Target, the toxin HicA from Bacillota: MGRDEKLYEKIKNNPKSVTFEEIDRLLVNVAGFTKRNGSRASHFFYKHEKLKDINGFVNIPYAKPIKSIYIKKAIKAFEEVMGL

Starting binder, a 124-residue nanobody: EVQLLESGGGEVQPGGSLRLSCAASGFTFSSYTMSWYRQAPGKQREWVSYITPRGSIDYAESVKGRFTISRDNAKNTLYLQMSSLRAEDTAVYYCAKAEFGARDPRDPSGVDMWGQGTLVTVKP

The two are predicted to dock like this:
């Protein structure tokens, strides 16, 4: 199992224990999402052209820990982009 | 370690039925497209059916209407219900896990792991 697949598996199976750096790397480096800062402090928004909703984005707050609801939503978007 | 273990093969009369199972471990079963392939003696391994994480299903034309693929994500198990069996269905049947990011679920080059196979023999 490759490094990127192991990262995905870890996050998917442990959504309550995910650091910002882990989910950011999965979205940006593995799936190619484009990241930008939001107008709200400590929120980052991620877009990808392959999302079915052309205006859709993933919202990830910088937090320790990140609430698992954000991680679960991000994983669904990742899976859509990657064809999983 | 990824493992795929097929069972349910055996001998059956024409027109008969068998149910194949594939027990999966070592990966998040629900996240991957799973497929059945088969290989008759002297032939290349051929795609039979796939089922995606989102529940999309397709079949090779030769088995449509006779075979039904399903999965039980709670049990990490893939199934193939075979009915109206014919002599040409005689083959070793393989469970297959798609590789991470595989594009075409019918392409065997996109298979990450194969099971050991289970033999199905349809008697003349």
């Amino acid at each position: 199992m490759g490094r990127d697949e192991k990262l995905y598996e870890k996050i998917k199976n442990n959504p309550k224990s995910v650091t910002f750096e882990e989910i950011d790397r999965l979205l940006v480096n593995v799936a190619g999402f484009t990241k930008r800062n939001g107008s709200r402090a400590s929120h980052f928004f991620y877009k990808h052209e392959k999302l079915k909703d052309i205006n859709g984005f993933v919202n990830i707050p910088y937090a320790k820990p990140i609430k698992s609801i954000y991680i679960k939503k991000a994983i669904k978007a990742f899976e859509e982009v990657m064809g999983l | 370690e990824v493992q795929l273990l097929e069972s349910g093969g055996g001998e059956v009369q024409p027109g008969g039925s068998l149910r194949l199972s594939c027990a999966a471990s070592g990966f998040t079963f629900s996240s991957y497209t799973m497929s059945w392939y088969r290989q008759a003696p002297g032939k290349q391994r051929e795609w039979v059916s796939y089922i995606t994480p989102r529940g999309s299903i397709d079949y090779a034309e030769s088995v449509k209407g006779r075979f039904t693929i399903s999965r039980d994500n709670a049990k990490n198990t893939l199934y193939l219900q075979m009915s109206s069996l014919r002599a040409e269905d005689t083959a070793v049947y393989y469970c297959a896990k798609a590789e991470f990011g595989a594009r075409d679920p019918r392409d065997p080059s996109g298979v990450d792991m194969w099971g050991q196979g289970t033999l199905v023999t349809v008697k003349p």

The site on HicA combined helical residues, including D4, E5, Y8, E9, V30, F78 and M82, with loop residues at both ends of the chain. It offered acidic side chains alongside a hydrophobic patch. Numbering here is sequential along each chain and follows no antibody scheme.

In the starting nanobody, T28, S31 and Y32 of CDR1 made hydrogen bonds to the target, while P53 and R54 of CDR2 rested against target L84 and E80, respectively. In CDR3, F100 covered the hydrophobic patch, K97 formed a salt bridge with target E5, and D112 lay near that same negative charge. All structures and binding changes described here were predicted by computation, and none was measured.

## Variant 1: T28→R

Swapped into the starting design, T28→R impaired predicted binding. Binder T28 had hydrogen-bonded to target E9 and N13, with its backbone also bonding to E9. Arginine might seem a natural partner for glutamate, but the model could not place this variant reliably. A short polar side chain may fit the spacing better. The starting design remained the current lead.

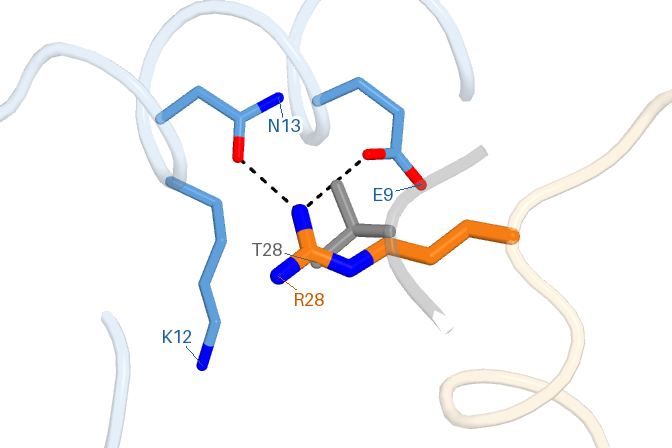
Binder T28→R, with the old side chain in gray, the new one in orange, and target E9, K12 and N13 in blue. Here and below, any dashes link polar atoms that lie close in one sampled model; the text follows the consensus of the predictions, so the two can differ.

## Variant 2: F100→P

The mutation F100→P amounted to a downgrade in modelled binding. Binder F100 had lain against target D4, E5, Y8, V30, F78, M82 and L84, whereas the proline variant had no dependable bound structure. Proline offers less hydrophobic surface, restricts the backbone and lacks an amide hydrogen, any of which could have mattered.

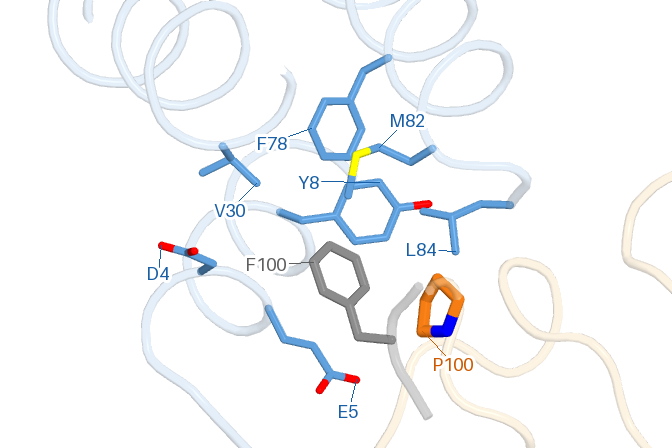
Binder F100→P laid onto the earlier design's pose, with target residues including E5, Y8, F78 and L84.

## Variant 3: F100→L

With F100→L, predicted affinity went up. Leucine kept the packing against target E5, Y8, F78 and L84, gave up D4, V30 and M82, and added a hydrogen bond from its backbone to E5. Binder Y32 lost its own bond to that glutamate. The smaller side chain may have let the backbone settle more favorably despite covering less surface. This variant became the current lead.

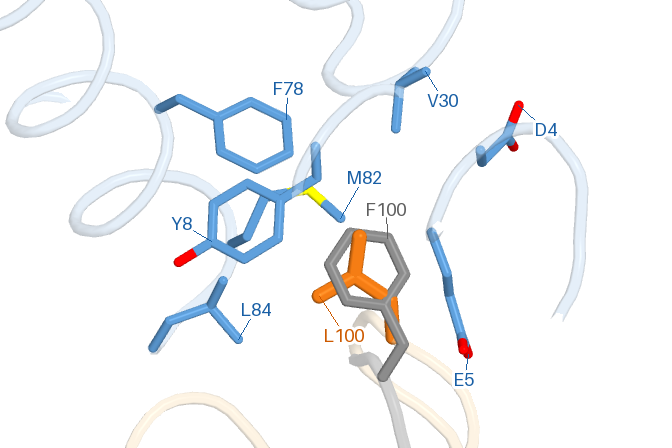
Binder F100→L among target D4, E5, Y8, V30, F78, M82 and L84.

## Variant 4: S31→A

As a variant of the current lead, S31→A was predicted to be a far weaker binder. Binder S31 had both touched target Y8 and hydrogen-bonded to it. The alanine variant's placement was uncertain, but since the mutation removed only a hydroxyl, that hydrogen bond was probably important.

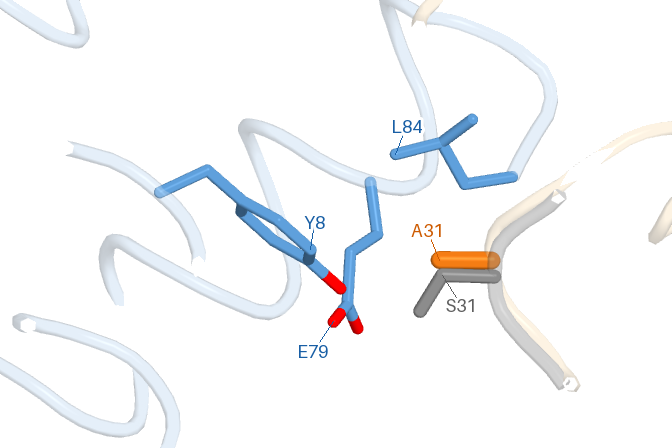
Binder S31→A with target Y8, E79 and L84.

## Variant 5: Y32→K

Incorporating Y32→K sharply reduced computed affinity. Binder Y32 had leaned on target E5 and hydrogen-bonded to E9, and no trustworthy arrangement emerged with lysine. A positive charge near these acids apparently could not stand in for the ring and its hydroxyl.

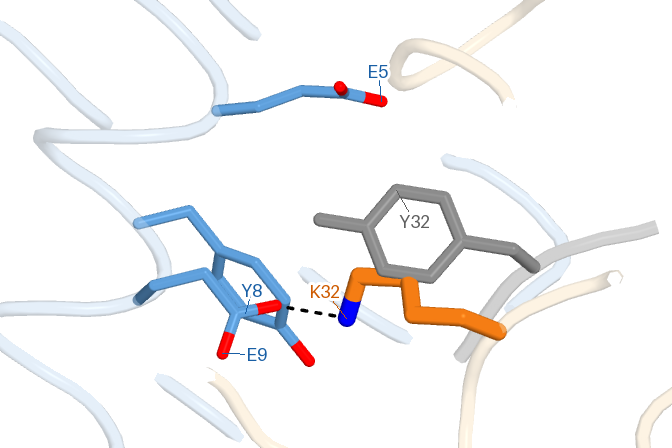
Binder Y32→K with target E5, Y8 and E9.

## Variant 6: S31→Y

Introducing S31→Y into the binder greatly decreased its predicted affinity. The serine had been bonded to target Y8, while the tyrosine variant could not be positioned with confidence. Tyrosine also has a hydroxyl, but holds it at the end of a bulky ring, probably too far out to do the same job.

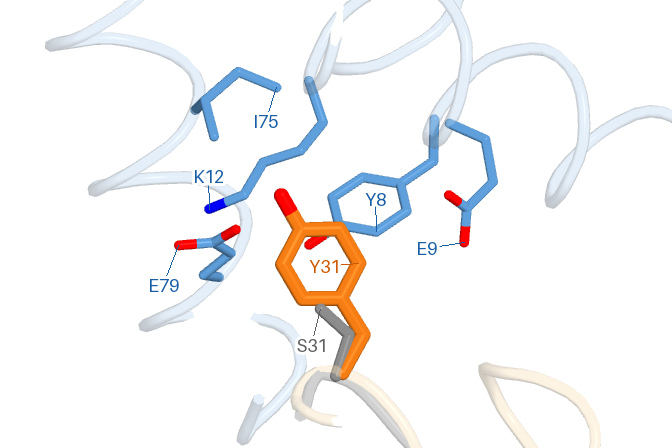
Binder S31→Y laid onto the earlier design's pose, with target Y8, E9, K12, I75 and E79.

## Variant 7: T28→R

Placed in the current lead, which now carried L100, T28→R severely impaired modelled binding. Here binder T28 had held target E9 through both its side chain and its backbone. The arginine variant again lacked a reliable pose, so the change in CDR3 had not made this mutation acceptable.

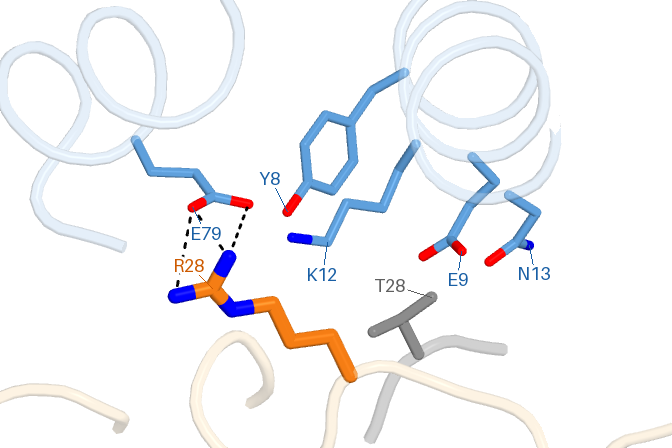
Binder T28→R with target Y8, E9, K12, N13 and E79.

## Variant 8: G101→K

The mutation G101→K was a large upgrade to predicted binding. Binder G101 had only grazed target M82, whereas lysine formed a salt bridge with target D4. Elsewhere, binder V2 gained packing against target M1, and binder K97 lost its salt bridge to target E5. Reaching D4 from a nearly idle position plausibly outweighed that loss. The mutation was carried forward alongside F100→L.

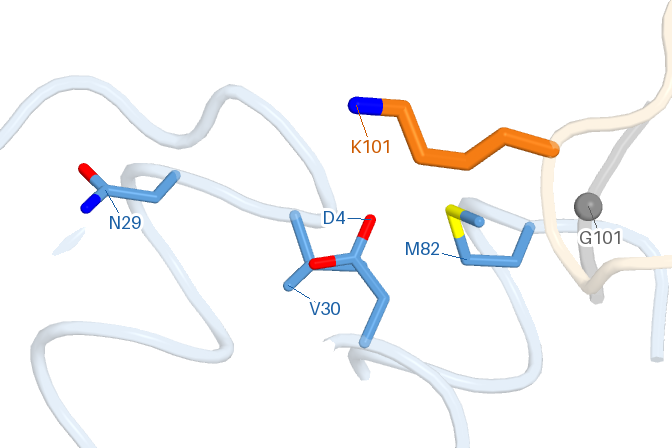
Binder G101→K with target D4, N29, V30 and M82.

## Variant 9: S31→R

For S31→R, computed affinity went steeply down. The mutation removed the serine that had nestled against and bonded to target Y8, and left the binding geometry unresolved. Although the target has acidic residues nearby, a long cationic side chain seemed a poor substitute for that close contact.

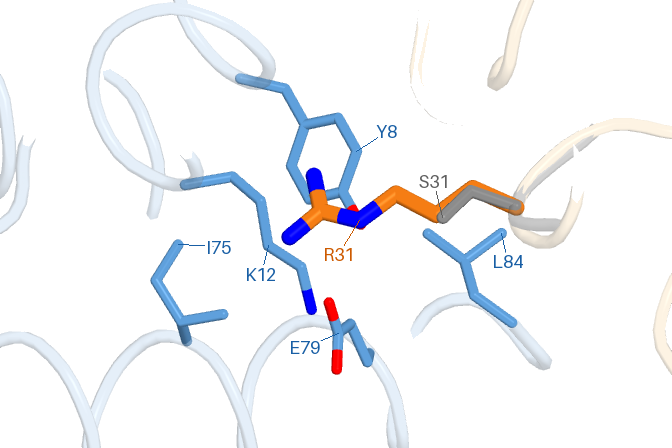
Binder S31→R laid onto the earlier design's pose, with target Y8, K12, I75, E79 and L84.

## Variant 10: L100→V

Compared with the current lead, L100→V was a weaker binder in the prediction. Valine kept the backbone hydrogen bond and packing at target E5, but touched target F78 in place of Y8 and L84. Binder R54 also lost its contact with target G83. The shorter, beta-branched side chain probably could not span the patch as leucine did.

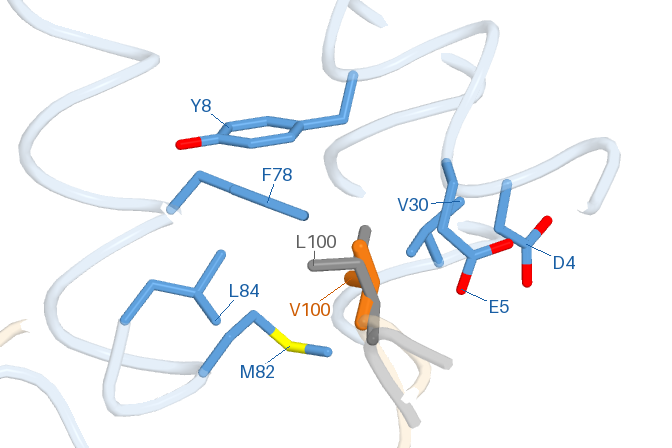
Binder L100→V with target residues including E5, Y8, F78 and L84.

## Variant 11: R54→S

Incorporating R54→S reduced expected affinity. In the current lead, binder R54 lay against target G83, near the end of the chain, while serine found no lasting contact. This edge of the site appeared to call for a longer reach.

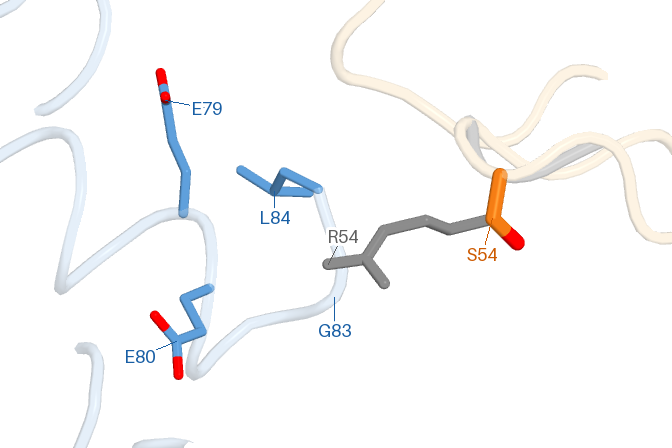
Binder R54→S with target E79, E80, G83 and L84.

## Variant 12: M113→V

Introducing M113→V into CDR3 decreased predicted affinity. Binder M113 had only brushed target M1, and valine made no consistent contact with the target. Methionine's length may have helped, although so faint a contact hardly explained the result.

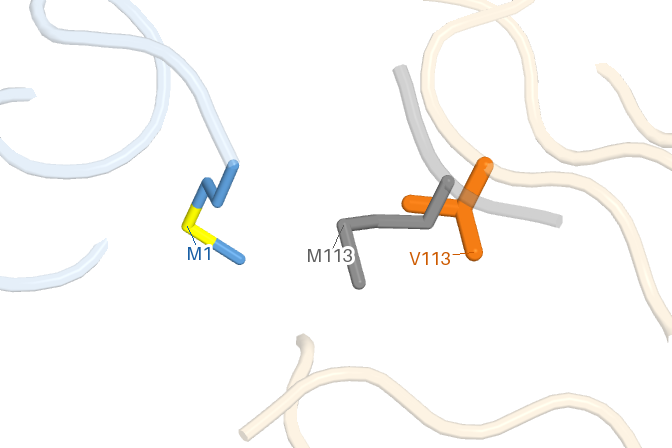
Binder M113→V with target M1.

## Variant 13: F27→L

Swapped into the current lead, F27→L boosted modelled binding. At this CDR1 position, both side chains made only glancing contact with target M1 and E9. The difference appeared elsewhere, as binder M113 now packed against target M1. The benefit may therefore have been indirect, through a shift in neighboring binder residues. The current lead now carried F27→L/F100→L/G101→K.

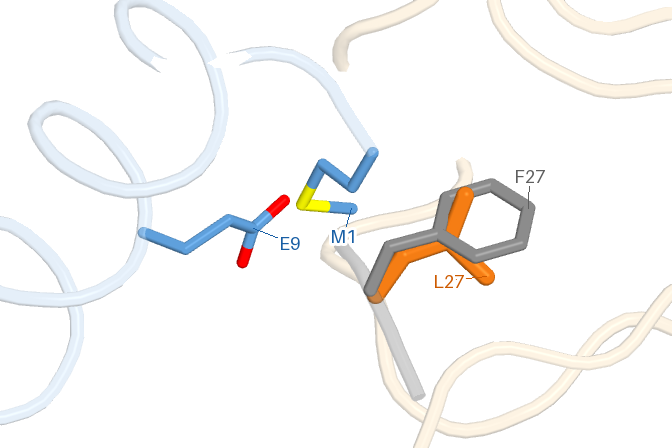
Binder F27→L with target M1 and E9.

## Variant 14: Y32→M

In the model, Y32→M was a major downgrade to binding. Binder Y32 had both pressed against target E9 and hydrogen-bonded to it, while methionine scarcely reached it. Together with the lysine variant, this suggested that a flexible chain, charged or not, could not replace a hydroxyl held on a rigid ring.

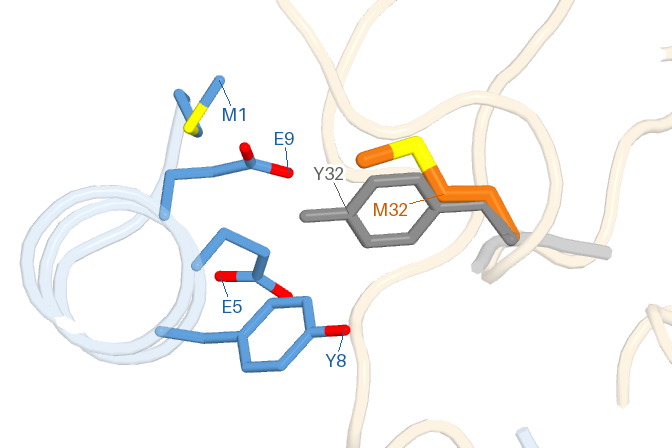
Binder Y32→M with target M1, E5, Y8 and E9.

## Variant 15: K101→L

With K101→L, predicted affinity fell sharply. Binder K101 had formed a salt bridge with target D4, hydrogen-bonded to the backbone of target N29 and lain along target V30. The leucine variant gave no convincing pose. Leucine can mimic lysine's hydrocarbon stem but not its charged tip, so the tip was probably what mattered most.

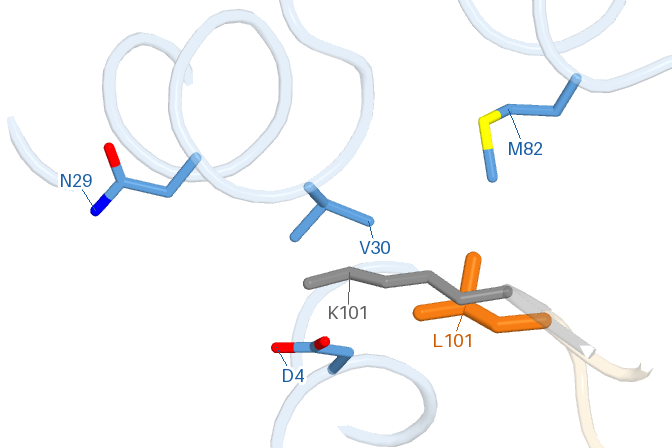
Binder K101→L with target D4, N29, V30 and M82.

## Variant 16: R54→N

The R54→N variant was expected to bind more weakly than the current lead. Binder R54 had rested on target G83 and hydrogen-bonded to the backbone of target L84, but asparagine held no stable contact. As with serine, polarity without arginine's length and charge seemed insufficient.

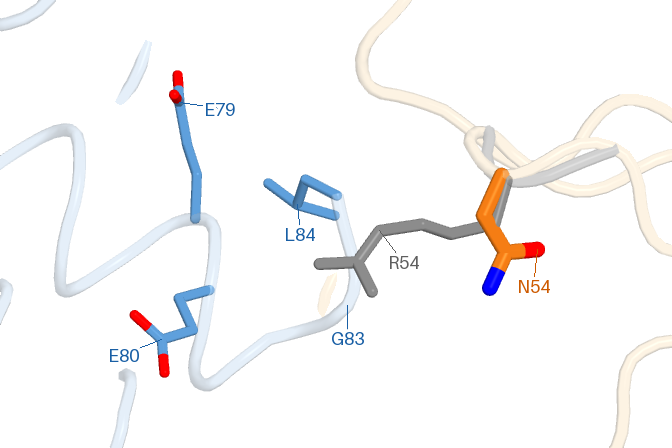
Binder R54→N with target E79, E80, G83 and L84.

## Variant 17: S31→L

Incorporating S31→L greatly reduced computed affinity. Leucine packed against target Y8, E9 and K12 but lacked serine's hydrogen bond to Y8. Binder T28 gained packing on target E9 and a bond to N13, binder R54 shifted its packing from target G83 to L84, and binder D112 lost its contacts with target M1 and G2. The added contacts apparently could not repay the missing hydroxyl and the rearrangement.

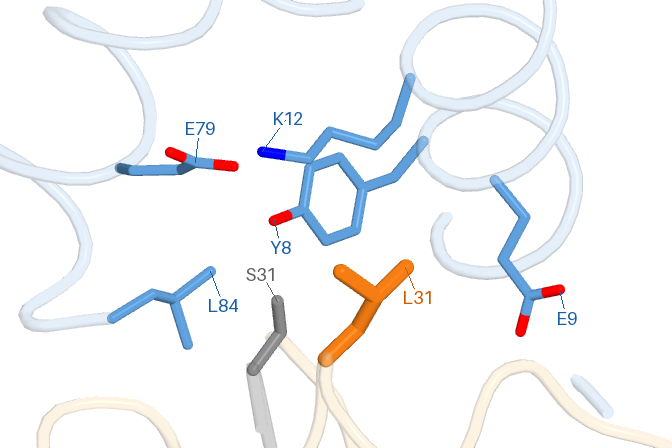
Binder S31→L with target Y8, E9, K12, E79 and L84.

## Variant 18: P53→A

Introducing P53→A into CDR2 decreased modelled affinity. Proline and alanine both sat against target L84, so the contacts did not explain the difference. Proline may have helped by holding the loop in shape.

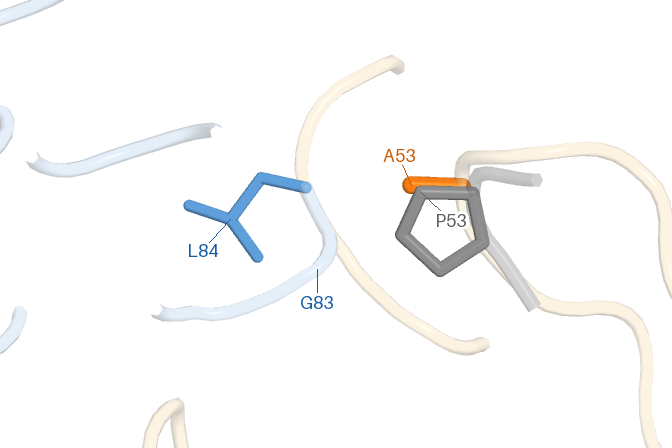
Binder P53→A with target G83 and L84.

## Variant 19: E99→Y

Placed in the current lead, E99→Y strengthened predicted binding. Binder E99, in CDR3, had made only marginal contact with target E5, whereas tyrosine packed against it. The gain could reflect that packing, the removal of a negative charge beside an acidic surface, or both. The mutation was kept.

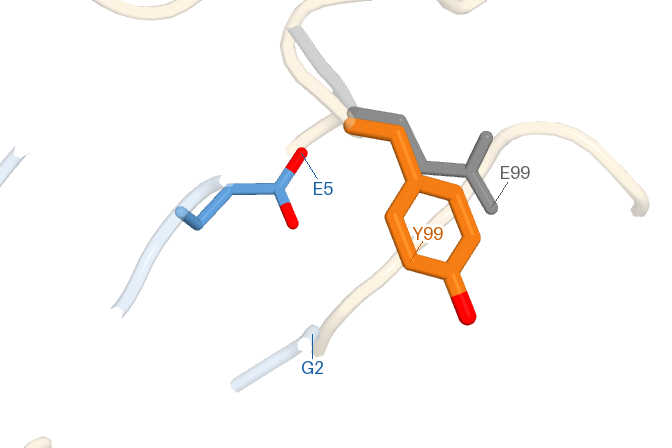
Binder E99→Y with target G2 and E5.

## The resulting design and what the target favors

The best design overall carried F27→L/E99→Y/F100→L/G101→K. It was predicted to bind far better than the start, and its interface was modelled with confidence.

Final sequence: EVQLLESGGGEVQPGGSLRLSCAASGLTFSSYTMSWYRQAPGKQREWVSYITPRGSIDYAESVKGRFTISRDNAKNTLYLQMSSLRAEDTAVYYCAKAYLKARDPRDPSGVDMWGQGTLVTVKP

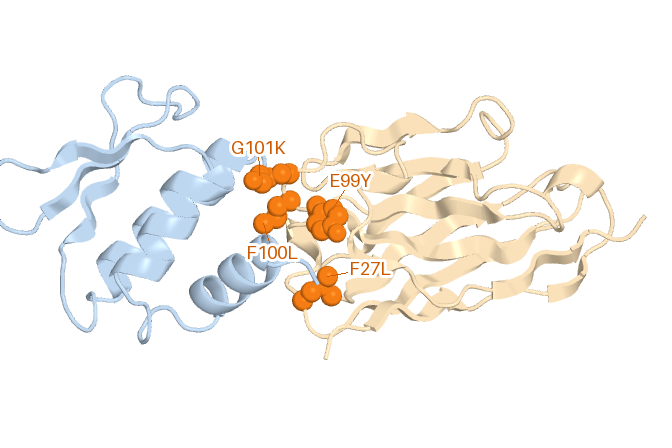
The whole final complex, with the target in pale blue, the binder in pale orange and the side chains that differ from the start as orange spheres.

The predictions favored a precise set of hydrogen bonds from CDR1, with binder T28 and Y32 engaging target E9 and binder S31 engaging target Y8. Position 31 appeared to need a small side chain with a hydroxyl, since alanine, leucine, tyrosine and arginine all fared far worse.

In CDR3, they favored a medium-sized hydrophobic residue at binder position 100, where leucine met target E5, Y8 and L84 and outperformed both phenylalanine and valine. Beside it, they preferred tyrosine at 99 against target E5, and lysine at 101 paired with target D4. At the edges, binder P53 and the long R54 suited the target's C-terminal end, while binder M113, perhaps helped by L27, suited target M1.

The predictions argued against proline at binder position 100, smaller side chains at 53, 54 and 113, and trading the polar contacts at 31, 32 or 101 for hydrophobic ones. They also argued against adding positive charge simply because the site is acidic. It was disfavored at binder positions 28, 31 and 32, where it replaced hydrogen-bonding side chains, and favored at 101, where a glycine had left room to reach a target carboxylate.